A binder for this site on 2-amino-4-hydroxy-6-hydroxymethyldihydropteridine pyrophosphokinase, an enzyme from Bacteroidales, faces a mixed chemical problem. Charged and nonpolar side chains lie close together across helix, loop and strand. Covering the nonpolar ones sheds water favorably, but covering a charge is costly unless it finds a partner.

Target sequence: MALAIVGLGSNKGHRRSIIERAVALISRIPDIYEFRCSELMETEPWGFESDNKFLNACVAFETDMPPEVLFGKLQEIERSISEASHRDSTGRYVDREIDIDFIAYGTQRVSLPGLILPHPRAMLRDFVMIPFEEIAPGLCAEIKSMTTDNSL

Starting binder, a 63-residue minibinder: QNSGGYRVVLVPIPGQDKYRVFVFRDQGTSVKVEVYDILPEEVKNLPEDVQAEVRRLFKELLQ

The structures and effects described here are a structural model's predictions, plausible but unverified by experiment.

The binder initially lays three strands across the site. Its R7 and D26 form salt bridges with the target's E20 and R16, its F22 and F24 lie against the helix carrying those residues, and its V31 pairs backbone to backbone with target L40. Every substitution below is in the binder, and each variant is compared with the parent sequence, the best design up to that point.

If Y6->F were made, would binding to the target suffer?

Prediction: No, it would hold steady. Neither ring makes lasting contact with the target from this first-strand position, so the tyrosine hydroxyl seems dispensable. The parent sequence keeps Y6.

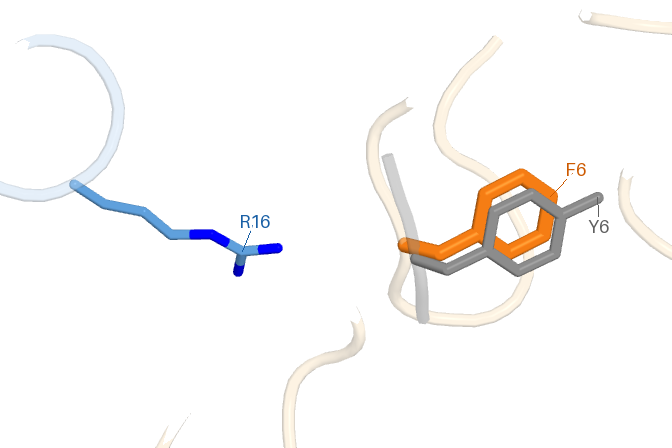
Y6->F near target R16, with the old side chain gray, the new one orange and target residues blue. Throughout, dashed lines are the polar contacts of just the one model drawn; the discussion ignores those that don't recur across predictions.

Is this binder improved by Q16->E/F24->E?

Prediction: It appears not; binding worsens sharply, and the model cannot place the binder reliably. Binder Q16, in a loop, has no stable contact, whereas F24, on the second strand, rests against target E20. A glutamate there would plausibly repel E20, though the two substitutions are not tested apart. Neither is kept.

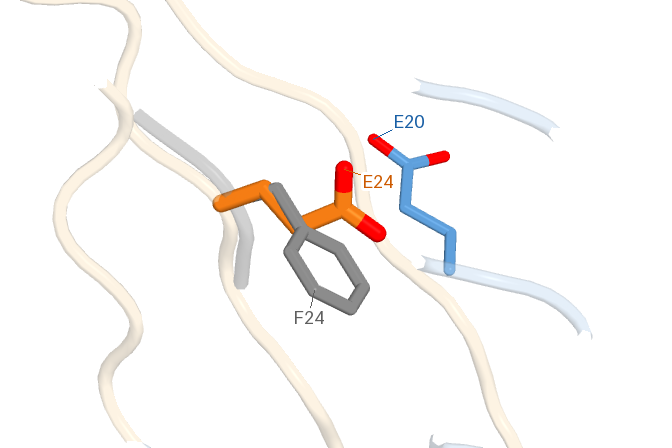
F24->E beside target E20, overlaid on the parent's pose.

What is the expected binding outcome of S30->V?

Prediction: Probably unchanged binding. Binder S30, on the third strand, hydrogen-bonds to target E39. Valine cannot, and only grazes the target's E39, L40 and M41. Binder R20 gains a hydrogen bond to target S27, which may offset the loss. Serine stays.

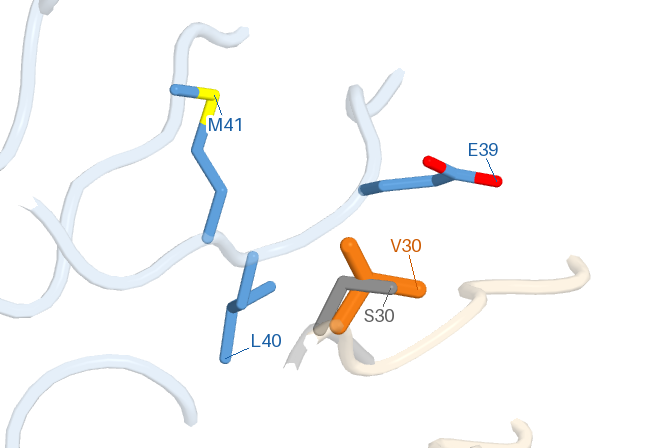
S30->V with target E39, L40 and M41.

Would binding suffer if S30->I were made?

Prediction: No, it would stay about level. Isoleucine behaves like valine, giving up the bond to target E39 and brushing the same residues, while binder R20 again gains its bond to target S27. Extra nonpolar bulk seems to earn nothing here, and serine stays.

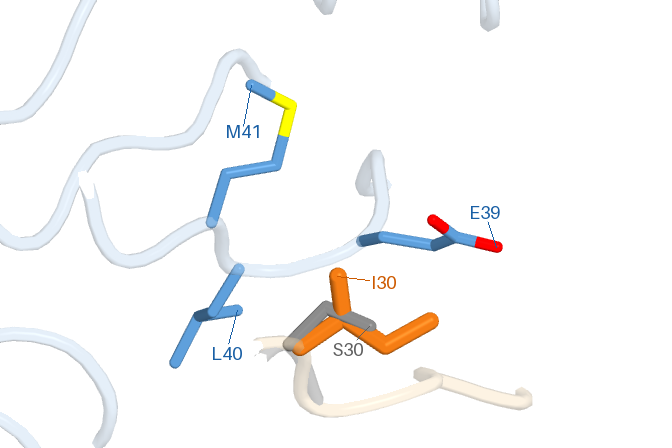
S30->I with target E39, L40 and M41.

Is the binder improved by F24->M?

Prediction: It appears not; binding worsens. Methionine lies against target E20 just as phenylalanine does, so the contacts alone do not explain the decline. A flat, rigid ring may cover the helix better than a flexible chain. F24 is retained.

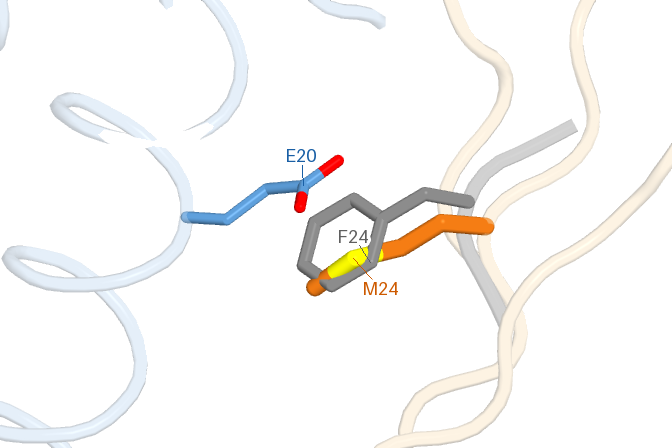
F24->M beside target E20.

What is the expected binding outcome of F22->S?

Prediction: Probably diminished binding. On the second strand, binder F22 nestles against the target's V23, S27 and F35. Serine engages none of them, presumably leaving a largely nonpolar patch poorly covered. Binder F24 picks up target V23, but binder T29 loses its backbone hydrogen bond to target E42. Serine is not adopted.

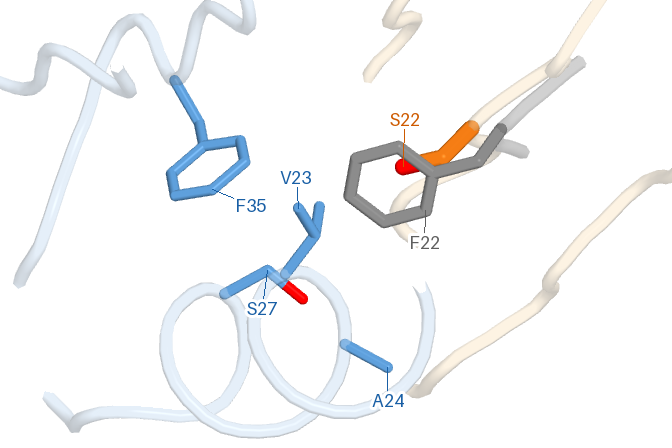
F22->S with target V23, A24, S27 and F35.

If F22->L were made, would binding to the target suffer?

Prediction: No, binding would actually improve. Leucine still meets the target's V23 and F35, and trades S27 for nonpolar A24. As with serine, binder F24 gains target V23 and binder T29 loses its backbone bond to E42, so the advantage likely lies in leucine's own fit to the patch. This variant becomes the parent sequence.

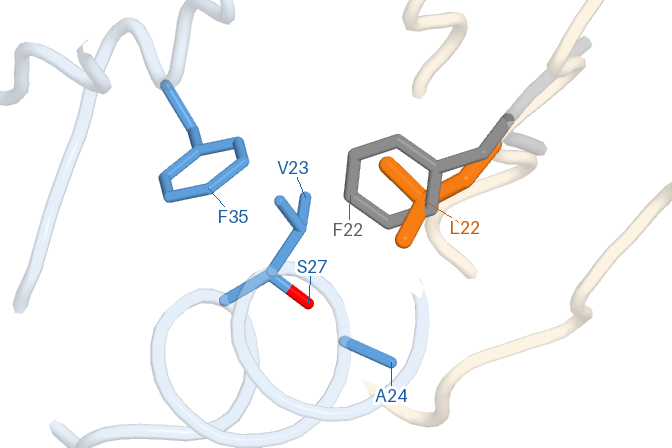
F22->L with target V23, A24, S27 and F35.

Is the binder improved by Q27->E?

Prediction: It appears not; little changes. At this end of the second strand, neither glutamine nor glutamate holds a contact with the target, which probably explains why the added charge is tolerated. The parent sequence keeps Q27.

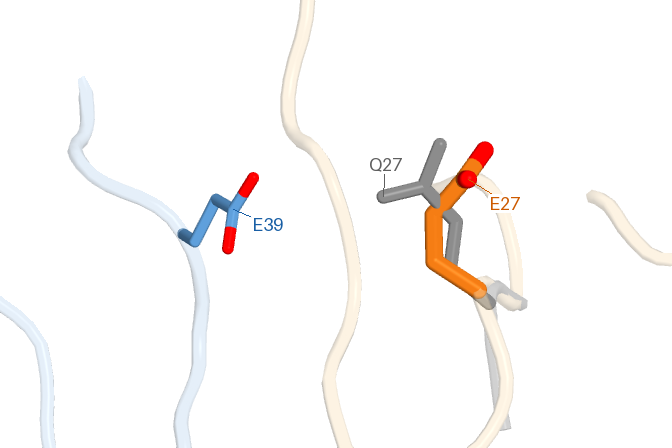
Q27->E near target E39.

What is the expected binding outcome of R20->W/F24->L?

Prediction: Probably much diminished binding, with no dependable placement of the binder. In the parent, binder R20 reaches from the second strand to hydrogen-bond with the backbone of target S27 and lean on target F35, while binder F24 covers target E20 and V23. Either replacement could be responsible, and both are dropped.

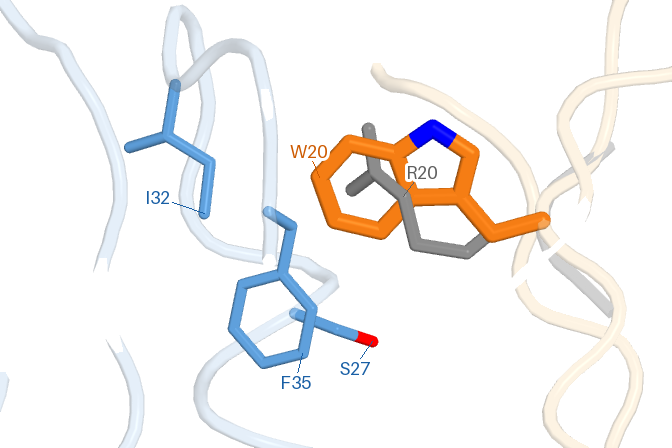
R20->W with target S27, I32 and F35, overlaid on the parent's pose.

Would binding suffer if P12->E/V31->I were made?

Prediction: No, it would hold steady. Binder position 12, on the first strand, only skims target R28 as either proline or glutamate, and no salt bridge forms. Isoleucine preserves valine's contacts with target R16 and L40, including the backbone pairing with L40. One extra carbon seems to fit, but neither substitution is carried forward.

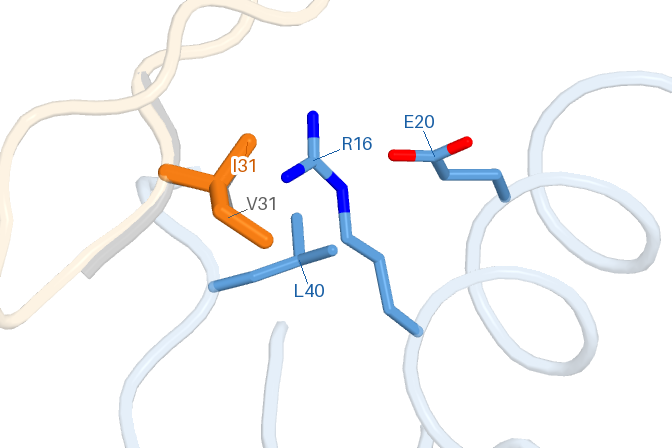
V31->I with target R16, E20 and L40.

Is the binder improved by L22->F/S30->P?

Prediction: It appears not; binding worsens. Phenylalanine returns from target A24 to S27. Proline sits against target E39 and M41, which serine only brushes in this parent. Several contacts appear elsewhere, but binder F24 loses target V23 and binder V35 loses target F35. Undoing the earlier leucine gain could account for the decline, leaving proline's effect unknown. The parent sequence stands.

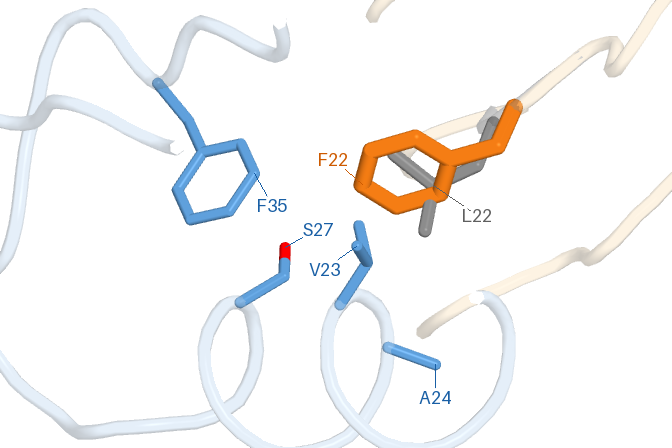
L22->F with target V23, A24, S27 and F35.

What is the expected binding outcome of L22->Q?

Prediction: Probably much weaker binding, and the model finds no trustworthy arrangement of the pair. Glutamine is near leucine in size but would bring a polar amide to the target's V23, A24 and F35. Together with the serine result, this suggests that the position needs nonpolar character. L22 stays.

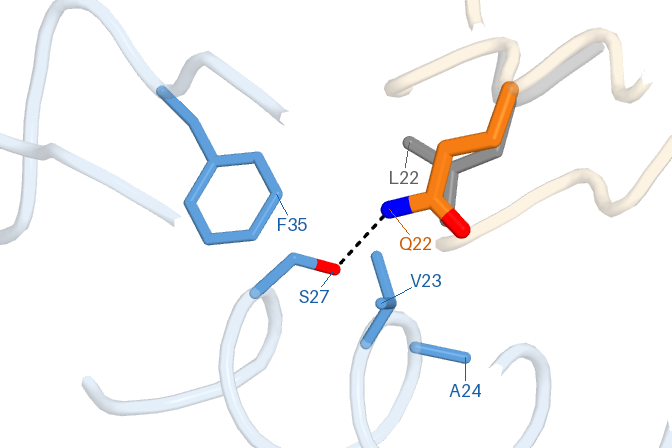
L22->Q with target V23, A24, S27 and F35.

If F24->N were made, would binding to the target suffer?

Prediction: Yes, binding would suffer severely, and the binder's position becomes uncertain. Short, polar asparagine probably cannot replace the ring that covers target E20 and V23. Methionine's milder setback also fits a need for a broad nonpolar surface. F24 stays.

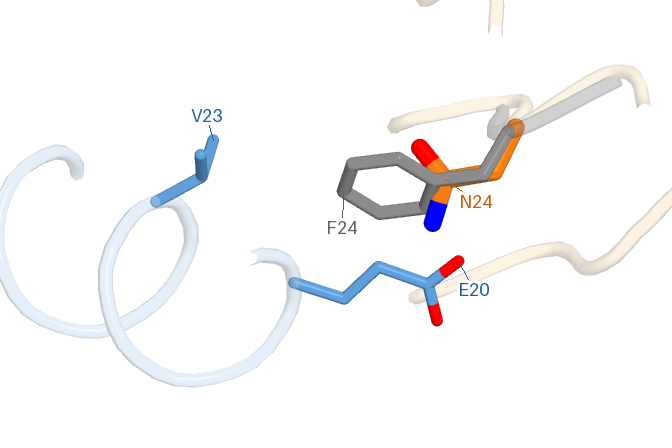
F24->N with target E20 and V23, overlaid on the parent's pose.

Is the binder improved by V31->F?

Prediction: It appears not; binding worsens greatly. Phenylalanine keeps valine's contacts with target R16 and L40, backbone bond included, and adds target I19 and E20, while binder K32 meets target E39. These gains do not explain the result. The ring may crowd a space that accommodates valine or isoleucine. V31 is retained.

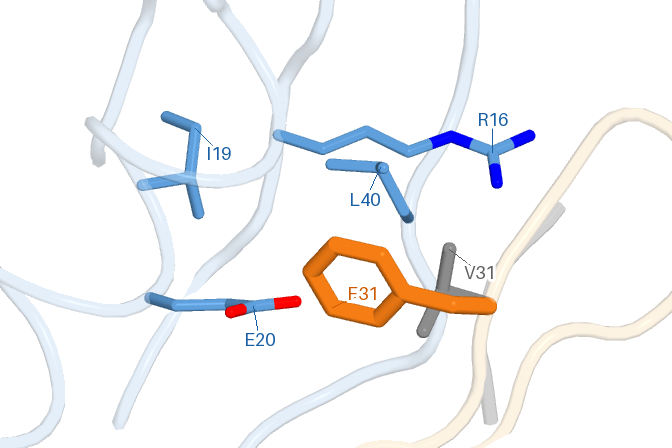
V31->F with target R16, I19, E20 and L40.

What is the expected binding outcome of R20->V?

Prediction: Probably far weaker binding, with no reliable model of the complex. Valine is short and has no side-chain donor, so it cannot reproduce arginine's hydrogen bond to the backbone of target S27, and it may fall short of target F35. R20 stays.

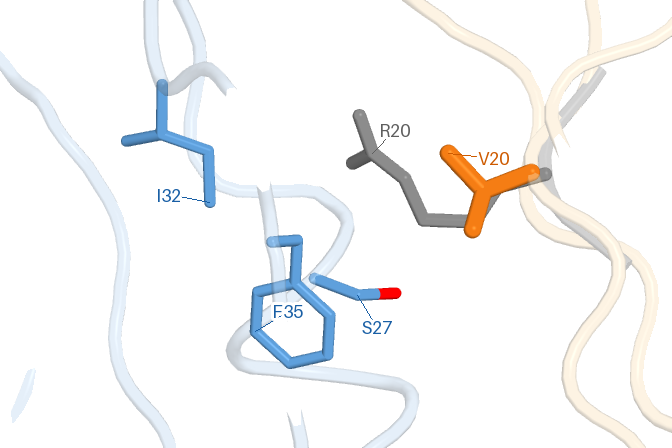
R20->V with target S27, I32 and F35, overlaid on the parent's pose.

Would binding suffer if Q27->K/S30->N were made?

Prediction: No, binding would improve. Where serine makes only glancing contact, asparagine settles against target E39 and M41 and hydrogen-bonds to the backbone of target E42. Lysine, unlike glutamine, just reaches target E39, whose negative charge may attract it. Neither substitution is tested alone, so the credit belongs to the pair, and both enter the parent sequence.

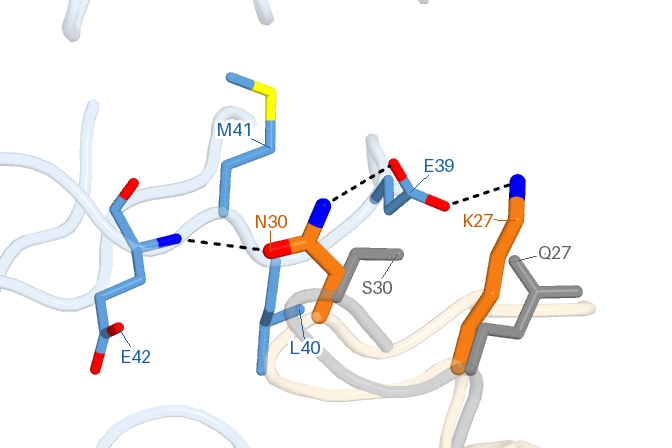
Q27->K/S30->N with target E39, L40, M41 and E42.

Is the binder improved by R20->Y?

Prediction: It appears not; binding worsens steeply, and no convincing pose emerges. Tyrosine could in principle stack against target F35 and donate a hydrogen bond, but its rigid ring may be unable to reach the backbone of target S27 as flexible arginine does. R20 is kept.

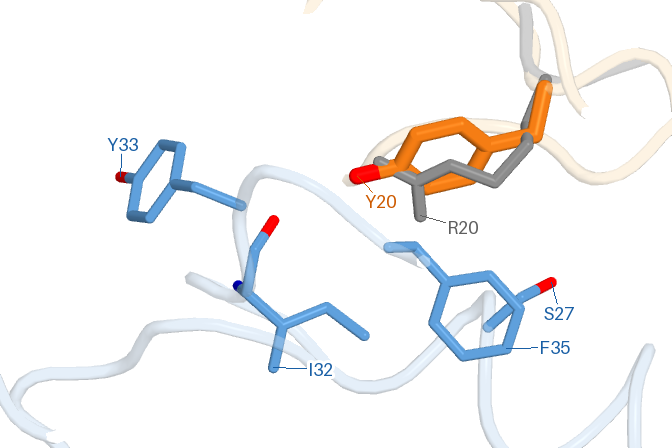
R20->Y with target S27, I32, Y33 and F35, overlaid on the parent's pose.

What is the expected binding outcome of T29->V/V33->R?

Prediction: Probably greatly diminished binding, with the binder's placement in doubt. In the parent, binder T29 touches target E42 from a loop, and binder V33 rests on target C37 from the third strand. Forcing a long, charged arginine into valine's place is a plausible cause, but the loss of threonine's hydroxyl could also matter. Neither substitution is kept.

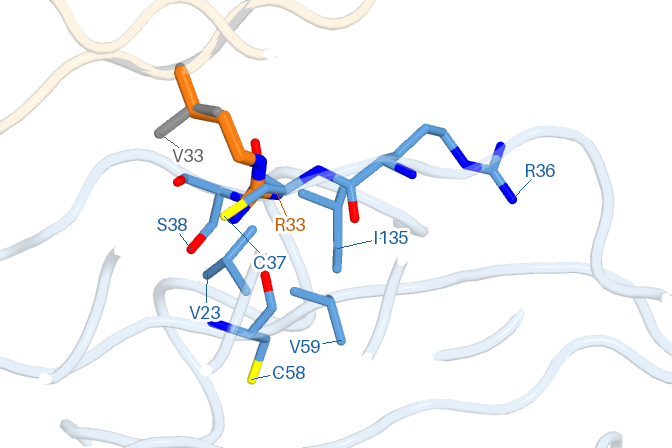
V33->R with target V23, R36, C37, S38, C58, V59 and I135, overlaid on the parent's pose.

The best design carries F22->L/Q27->K/S30->N. It is predicted to bind far better than the starting binder, and its interface is modelled with confidence.

Final sequence: QNSGGYRVVLVPIPGQDKYRVLVFRDKGTNVKVEVYDILPEEVKNLPEDVQAEVRRLFKELLQ

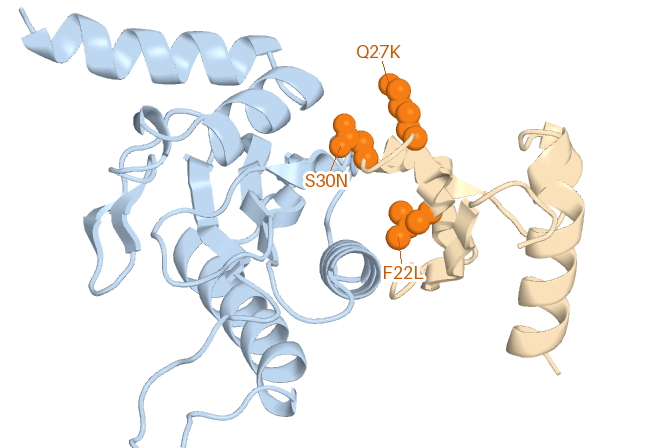
The final complex, with the target pale blue, the binder pale orange and the side chains that differ from the start as orange spheres.

For this target, the predictions favor a nonpolar center bordered by well-placed polar groups. The binder's second strand does best with leucine at 22 against target V23, A24 and F35, phenylalanine at 24 over target E20 and V23, and arginine at 20 bonding to the backbone of target S27. Its third strand suits valine or isoleucine at 31, paired with target L40, and retains valine at 33 against target C37. Asparagine at 30 and lysine at 27 are favored together, near target E39. The salt bridges from binder R7 to target E20 and from binder D26 to target R16 persist, though their importance is untested.

The predictions argue against polar side chains at binder positions 22 and 24, a bulky ring at 31 and replacing R20. Arginine at 33 is suspect, although it is seen only alongside another substitution. Added contacts alone do not ensure better predicted binding; each side chain seems to need the right size and polarity for the surface it faces.